Mutational analysis of a minibinder against a CTLH domain-containing protein

The target is a CTLH domain-containing protein, of which the sequence here may represent one domain. The site is a largely helical surface with short loops at its edges, and it faces two helices of a 71-residue minibinder.

Target: MSATVSTPAGITPSSRDWEKKVDDVRPSKSDMNTIVMNYLIIGGYPSAAMKFAQEAGLESQIDLTSIEKRNQICTSIHHGDIKTAIERINDFEPELLEMHPRLHFALLRLQLIELVRRSMVDNDIGPALTFAQDYLAPRAPQYPEFLKDLEHTMALLCFPPDQLSPPLAKLLDPDMRKQVATMVNQTILESQEVFSEAKIKSLVKLRAWVEAKAAQSESERLRSIPHMDLGLVSPKGEFPEPSQ

Starting binder: DDDDDDEREKRFEKLQKLFEQFAKIHEKFQEEIKKIKGSGGSDKETIKDIEDLKREYREALSEIYEKFFVR

Predicted starting complex, target first:
């Protein structure tokens, strides 16, 4: 006598077919661990990633030095120390900026903005002007947006901060550092192929399994299972914010 | 295409002229700052003279920028 009592009446073929269908789409514990570790790596949580890897037996899959170097690069950008950030990028991934000229220009433009901030304090536009001429101008013809961005940034030298139009004033917003840091982080992760297509397929399998389970439960008046992602961050903000 | 390249080259030439003119104005500004600091005026007069010079300096920069890019 089979112990099929937990299977509701009205399930079509045998419960074995249902169990096989569920098993076919269910991600393994290894798949789940990999998804969690990649989330911690992408989010820049090196201590949590290391601790999780130790607990899950995945130390061989984590390059803690690589995570820490990437974090140091982003921290330098957040502090406005763009020269140090570029040096660290070149030490870490020597060809990254050459292969990504738009990222390189964004970093150089951010450095120009930092020099403009300094010129507002010491009343000396010389360093900003020389930097723009030596480092941005030679690259500006490469893409149409580079010239436009450089022209727009040069306007900051001409007008006092209280007379800047909203688009120009936004260039001085510290959020510019965050935007560039995010670009750098994403570019490094893409060059290292941190997410593989197989990990993405594991997420698809999990979602399909949850949806199949919910469809079965609806015919039995069970509580509907929410549509769930495995906590992959979305702009929607379902992931708890860090404290502050 | 050829039209996009010509337009981009003209904008780049304007940018190079902008750099040249900003450099000249910056040199003048630095010279005038030295004159004001060397004149032996009171601290209050020196601060006022520097603030007036900054205003003229920004006006000169903005006129050049607007000539080439805003209008």
């Amino acid at each position: 006598m089979s112990a099929t009592v937990s299977t509701p009446a009205g399930i079509t073929p045998s419960s074995r077919d249902w169990e096989k269908k569920v098993d076919d789409v269910r991600p393994s514990k290894s798949d789940m661990n990999t998804i969690v570790m990649n989330y911690l790596i992408i989010g820049g949580y090196p201590s949590a990633a290391m601790k999780f890897a130790q607990e899950a037996g995945l130390e061989s899959q984590i390059d803690l030095t690589s995570i820490e170097k990437r974090n140091q690069i982003c921290t330098s950008i957040h502090h406005g120390d763009i020269k140090t950030a570029i040096e660290r990028i070149n030490d870490f991934e020597p060809e990254l900026l050459e292969m990504h000229p738009r990222l390189h220009f964004a970093l150089l433009r951010l450095q120009l903005i930092e020099l403009v901030r300094r010129s507002m304090v010491d009343n000396d536009i010389g360093p900003a002007l020389t930097f723009a001429q030596d480092y941005l101008a030679p690259r500006a013809p490469q893409y149409p947006e580079f010239l436009k961005d450089l022209e727009h940034t040069m306007a900051l030298l001409c007008f006092p901060p209280d007379q800047l139009s909203p688009p120009l004033a936004k260039l001085l917003d510290p959020d510019m550092r965050k935007q560039v840091a995010t670009m750098v982080n994403q570019t490094i992760l893409e060059s290292q192929e941190v997410f593989s297509e197989a990990k993405i397929k594991s997420l698809v399998k999990l979602r399909a399994w949850v949806e199949a389970k919910a469809a079965q439960s609806e015919s039995e008046r069970l509580r509907s299972i929410p549509h769930m992602d495995l906590g992959l961050v979305s702009p929607k903000g379902e992931f708890p914010e860090p404290s502050q | 295409d050829d039209d996009d390249d010509d337009e981009r080259e003209k904008r780049f030439e304007k940018l190079q002229k902008l750099f040249e003119q900003f450099a000249k104005i910056h040199e003048k500004f630095q010279e005038e700052i030295k004159k004001i600091k060397g004149s032996g005026g009171s601290d209050k007069e020196t601060i006022k003279d520097i603030e007036d010079l900054k205003r003229e300096y920004r006006e000169a920069l903005s006129e050049i920028y607007e000539k080439f890019f805003v209008r």

The structures and their effects on binding are computed, so they are plausible estimates rather than measurements.

Below, residues numbered up to 71 belong to the binder and those above 120 to the target. Initially, the binder's first helix lays Phe12, Leu15, Phe19 and Phe22 along a nonpolar strip that includes Ala137, Leu150, Met154 and Leu129, while Arg11 forms a salt bridge with Glu151. The second helix runs past Ala155, Cys158, Phe159 and Pro160. Each design is made from, and compared with, the best so far, termed the incumbent.

When introduced together, Leu15 to Ile, Leu18 to Asp, Phe19 to Met and Phe22 to Leu impair predicted binding. Ile15 keeps Leu150 and adds Glu151, but Met19 loses Ala132, and Leu22 loses Met154 and Cys158. Asp18 puts a charge where leucine grazed Met154. Thinner nonpolar coverage may be responsible, although no single mutation can be blamed.

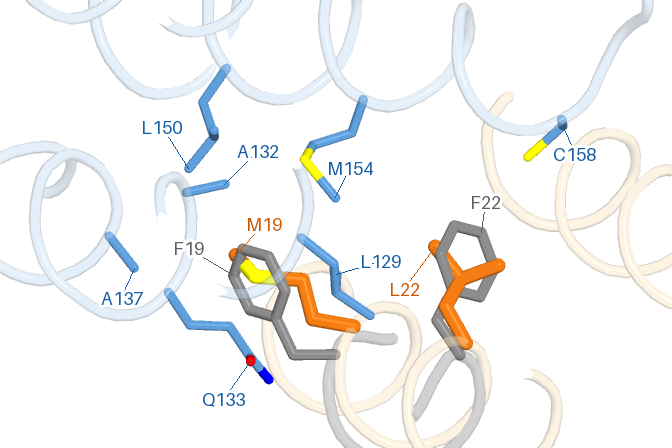
Phe19 to Met and Phe22 to Leu near Leu129, Met154 and Cys158, with old side chains gray, new ones orange and target residues blue. Here and below, any dashes link polar atoms that lie close in one sampled model; the description keeps to bonds found in a majority of the models.

The binder with Phe19 to Tyr and Lys54 to Arg is predicted to fall far short of the incumbent. Tyr19 gains Leu150 but leaves Leu129 and Gln133, and its hydroxyl finds no hydrogen bond with the target, which may be costly in nonpolar surroundings. Arg54 still touches Asn123 but lacks the lysine's hydrogen bond.

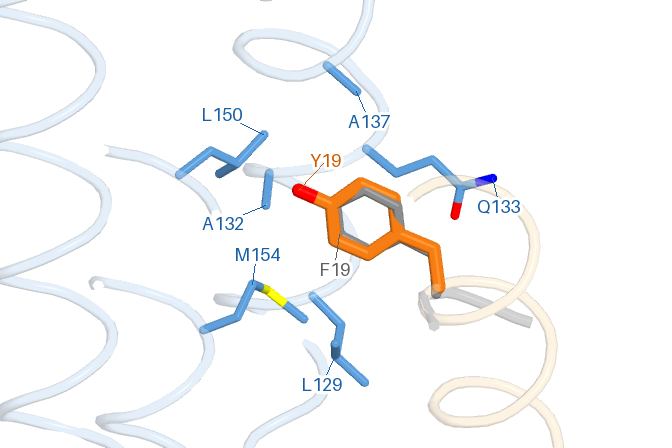
Phe19 to Tyr among Leu129, Ala132, Ala137, Leu150 and Met154.

Modelled binding after Leu15 to Arg and Phe19 to Leu moves sharply downward. The binder cannot be placed reliably, so its new contacts are unknown. Leu15 previously rested against Leu150, and burying a charge there is a plausible liability.

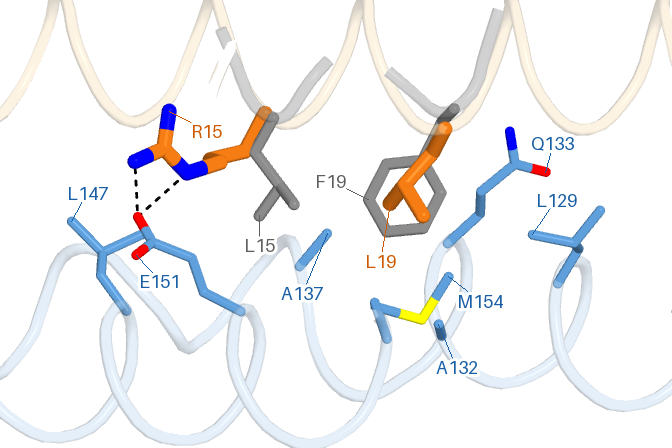
Leu15 to Arg and Phe19 to Leu near Ala137, Leu147 and Met154.

Arg58 to Tyr and Ser62 to Ala likely make a tighter binder, by the model's estimate. In the second helix, Arg58 reached only Pro160, whereas the tyrosine covers Cys158, Phe159 and Pro160. Ala62 gives up the serine's contact with Phe159 and only brushes Cys158. An aromatic face seems well suited to this nonpolar loop, and the design becomes the incumbent.

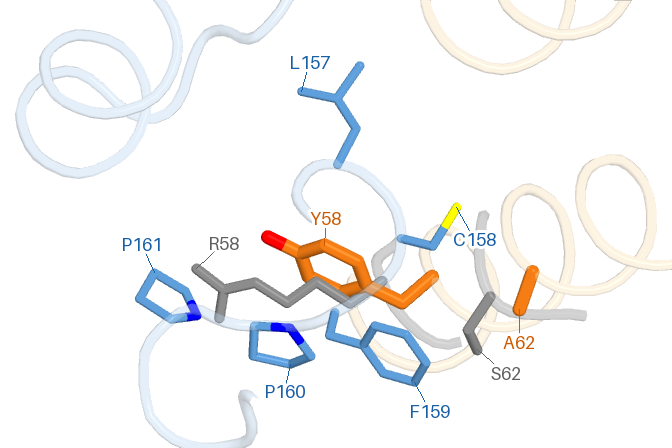
Arg58 to Tyr and Ser62 to Ala beside Cys158, Phe159 and Pro160.

Introducing Phe12 to Tyr, Phe19 to Leu, Ala23 to Phe and Leu61 to Arg improves predicted binding. Leu19 retains only Met154, but Phe23, one turn along, takes over Leu129 and Gln133. This compensation may explain why Leu19 is acceptable here. Tyr12 hydrogen bonds to the backbone of Ala137 and lies against Pro141 and Leu147, while Arg61 keeps the contact with Cys158 and bonds to the backbone of Leu157. Although His26 and Tyr65 each lose a hydrogen bond, all four mutations are carried forward.

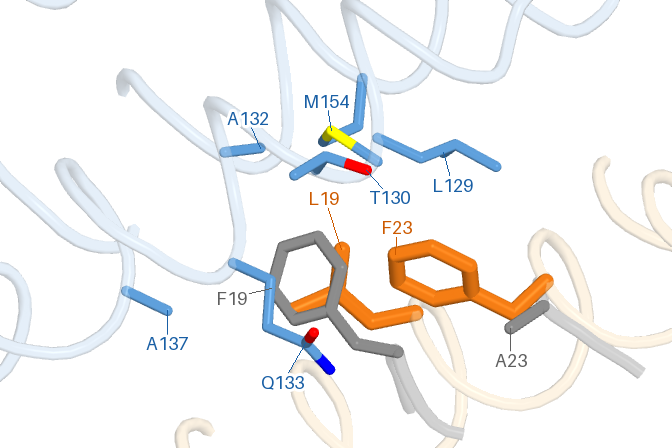
Phe19 to Leu and Ala23 to Phe near Leu129, Gln133 and Met154.

The design with Arg8 to Phe, Arg11 to Lys, Phe23 to Lys and Lys35 to Ala roughly matches the incumbent in predicted binding and is not retained. Phe8 shifts from Pro144 to Pro141 and Gln142, Lys11 lacks the Glu151 salt bridge, and Tyr12 loses its backbone bond. Lys23 lies along Leu129 and Thr130 and hydrogen bonds to Gln133, suggesting that a long aliphatic stem can substitute for the ring. Position 35 stays clear of the target.

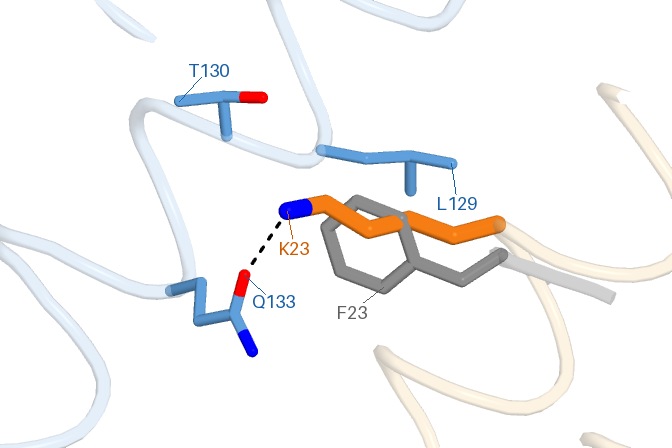
Phe23 to Lys against Leu129, Thr130 and Gln133.

With Tyr12 to Ile, Leu15 to Phe, Lys54 to Ala and Arg61 to Glu, computed binding drops steeply. No dependable pose emerges, so any explanation rests on the old contacts. The side chains of Ile12 and Glu61 cannot donate the bonds made to Ala137 and Leu157, Ala54 may be too short for Asn123, and Phe15 may crowd the space by Leu147 and Leu150.

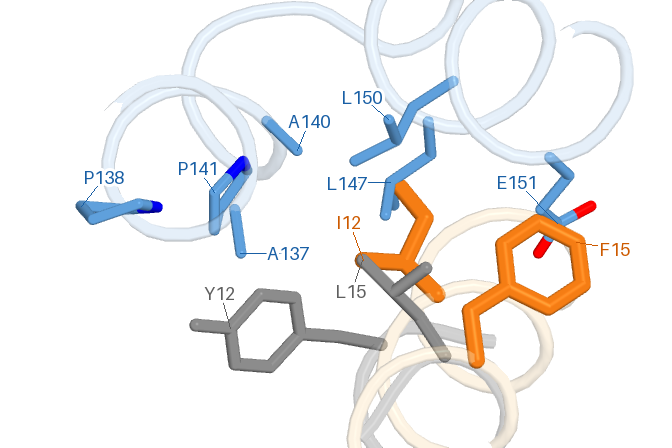
Tyr12 to Ile and Leu15 to Phe, overlaid on the earlier design's pose, near Ala137, Pro141, Leu147 and Leu150.

Phe22 to Leu and Ala62 to Gly likely leave the binder neither tighter nor looser in the model, and the incumbent stands. Leu22 keeps Leu129 and Cys158 but loses Met154 and Leu157. Gly62 makes a backbone-to-backbone hydrogen bond with Cys158, and this closer approach may offset the lost packing.

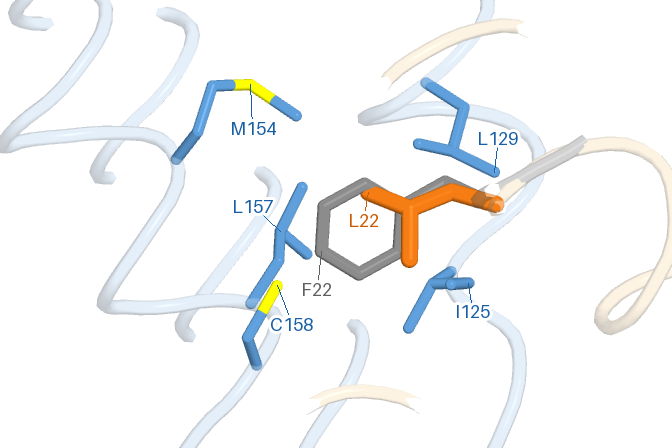
Phe22 to Leu among Leu129, Met154, Leu157 and Cys158.

Together, Arg8 to Phe, Arg11 to Lys, Tyr12 to Thr and Phe23 to Val severely impair predicted binding. The first two were tolerated earlier, which points to positions 12 and 23. Thr12 only skims Ala137 and Pro141, and Val23 reaches Leu129 but not Gln133. Both are short and beta-branched, so they probably fill less of the interface and also suit a helix less well.

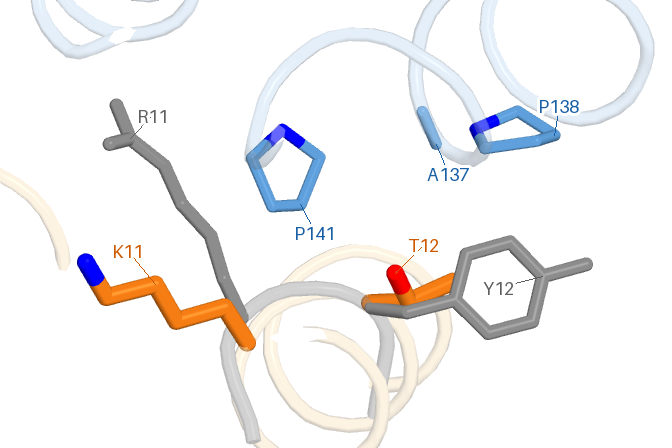
Arg11 to Lys and Tyr12 to Thr near Ala137, Pro138 and Pro141, with the old binder overlaid on the new pose.

The binder carrying Phe22 to Ile, Phe29 to His, Tyr58 to Met and Arg61 to Phe underperforms the incumbent in the prediction. Ile22 holds only Leu129, and Phe61 touches Ile125 and Cys158 but cannot bond to Leu157. Met58 preserves the contacts with Phe159 and Pro160, and His29 loses a marginal one with Asn123. The losses at 22 and 61 are the likelier causes.

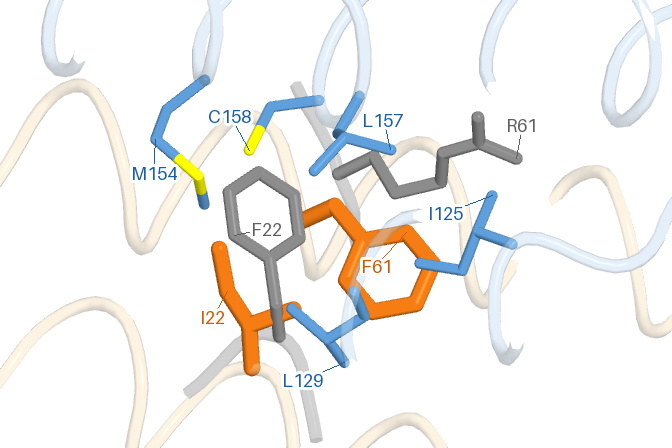
Phe22 to Ile and Arg61 to Phe near Ile125, Leu129, Leu157 and Cys158.

Per the model, binding after Arg11 to Leu and Leu15 to Tyr moves downward. Leu11 keeps Leu147 but forfeits the Glu151 salt bridge, which Lys14 takes up. Tyr15 trades Leu147 for Met154, and Tyr12 loses its bond to Ala137. The larger ring at 15 may disturb the local fit.

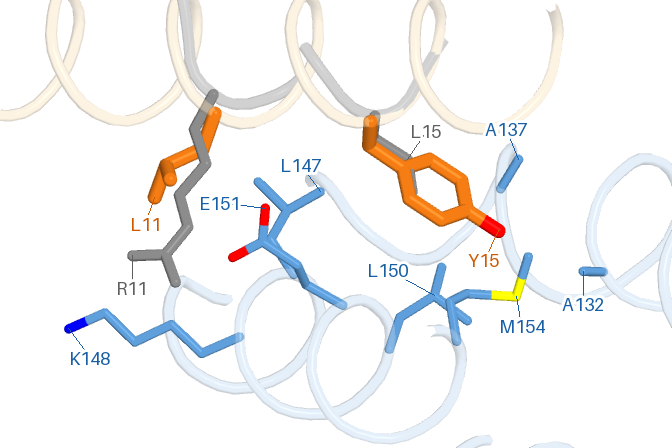
Arg11 to Leu and Leu15 to Tyr near Ala137, Leu147, Leu150 and Glu151.

Arg11 to His, Phe29 to Ile, Gln30 to Leu and Lys54 to Trp are expected to make a much looser binder. His11 touches only Leu147, Ile29 and Leu30 lose faint contacts with Asn123 and Asp124, and Trp54 still meets Asn123. The Glu151 salt bridge and Tyr12's backbone bond both disappear, but an earlier design lost both without penalty, so the contacts do not explain a drop this large.

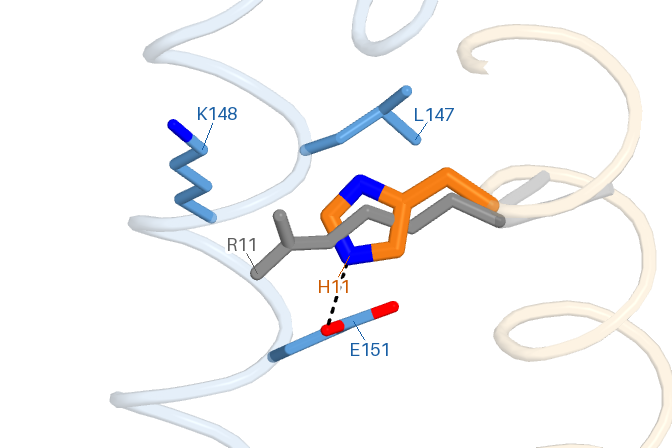
Arg11 to His beside Leu147, Lys148 and Glu151.

When introduced into the incumbent, His26 to Asn and Asp52 to Lys have no clear effect on predicted binding and are not kept. Asn26 gives up packing against Gly126 and Leu129 for hydrogen bonds to Asp124 and the backbone of Ile125, apparently an even trade at this polar edge. Position 52 faces no target residue, and Tyr12 again loses its backbone bond.

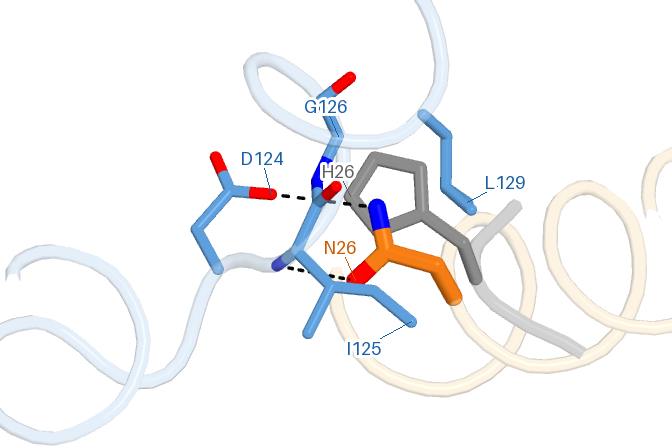
His26 to Asn near Asp124, Ile125, Gly126 and Leu129.

The design with Leu18 to Phe and Tyr65 to Leu is computed to bind less well than the incumbent. Phe18 still touches Met154, and Leu65 still touches Ala155, Cys158 and Phe159. With the partners unchanged the cause is unclear, though leucine offers less surface than tyrosine.

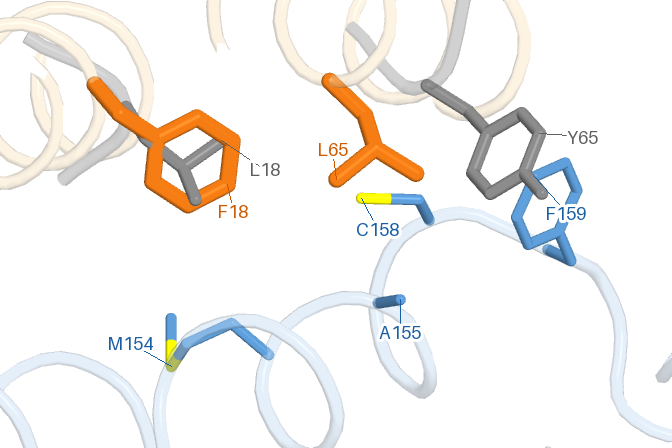
Leu18 to Phe and Tyr65 to Leu against Met154, Ala155, Cys158 and Phe159.

After Tyr57 to Ala and Phe69 to Met, modelled binding moves upward. Ala57 no longer reaches Ile125, and Met69 keeps Glu151 but not Ala155. Elsewhere, Tyr12 gains packing against Ala137 and Ala140, and Lys54 hydrogen bonds to Asn123. Removing peripheral bulk may let the helices settle better, and both mutations enter the incumbent.

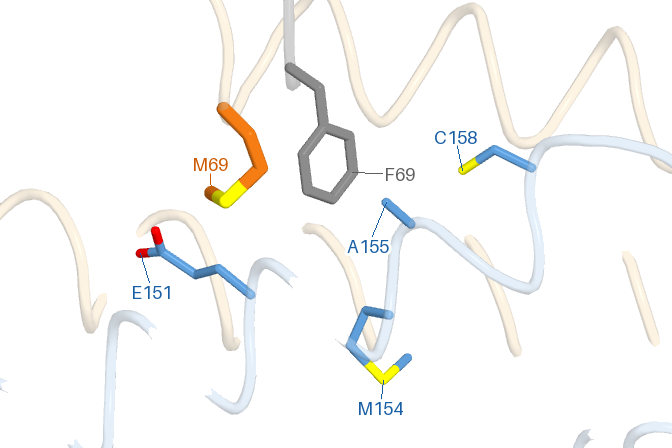
Phe69 to Met near Glu151, Met154 and Ala155.

Arg8 to Gln and His26 to Glu likely leave predicted affinity about where it was, so neither is adopted. Gln8 makes only glancing contact with Pro144 and Leu147. Glu26 bonds to the backbone of Ile125 but sits near the like charge of Asp124, effects that may cancel.

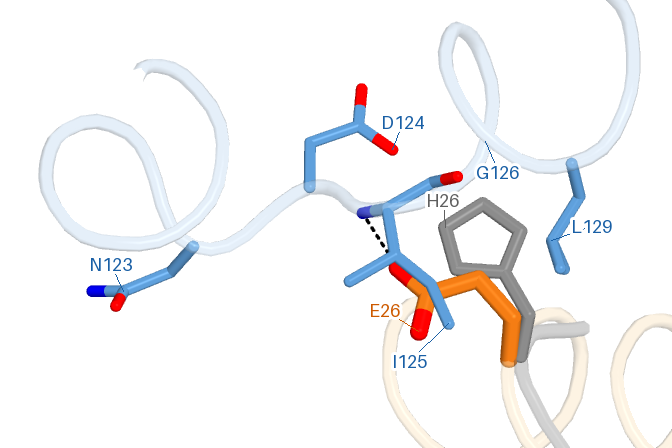
His26 to Glu beside Asn123, Asp124 and Ile125.

The best design overall combines Phe12 to Tyr, Phe19 to Leu, Ala23 to Phe, Tyr57 to Ala, Arg58 to Tyr, Leu61 to Arg, Ser62 to Ala and Phe69 to Met. It is predicted to bind far better than the starting design, through a confidently modelled interface.

Final binder: DDDDDDEREKRYEKLQKLLEQFFKIHEKFQEEIKKIKGSGGSDKETIKDIEDLKREAYEARAEIYEKFMVR

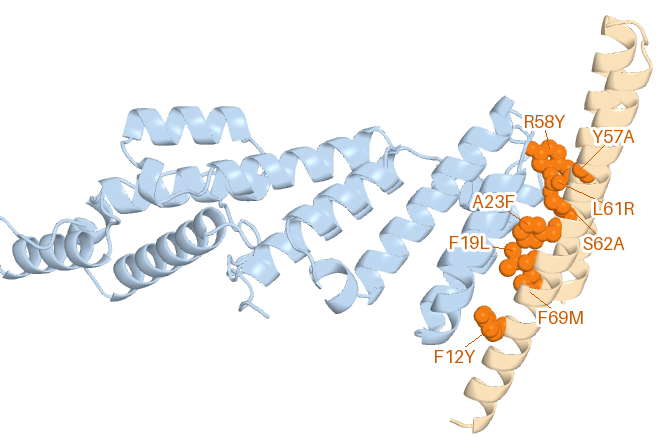
The final complex, with the target pale blue, the binder pale orange and side chains that differ from the start as orange spheres.

The predictions favor continuous nonpolar coverage by the first helix: an aromatic residue at 12 near Ala137 and Pro141, leucine at 15 against Leu147 and Leu150, and phenylalanine or leucine at 22 between Leu129 and Cys158. Leu129 and Gln133 are best covered by phenylalanine at 19 or, when 19 is leucine, by a long side chain at 23. On the second helix, the predictions favor tyrosines at 58 and 65 around Cys158, arginine at 61 bonding to the Leu157 backbone, a small residue at 62, and lysine at 54 beside Asn123. Positions 8 and 26 appear tolerant, and 57 and 69 need no ring.

Because mutations were always tested in groups, these assignments remain inferences. The model disfavors designs with beta-branched residues at 12, 22 or 23, a charge or ring at 15, or tyrosine at 19, as well as those lacking a positive residue at 11.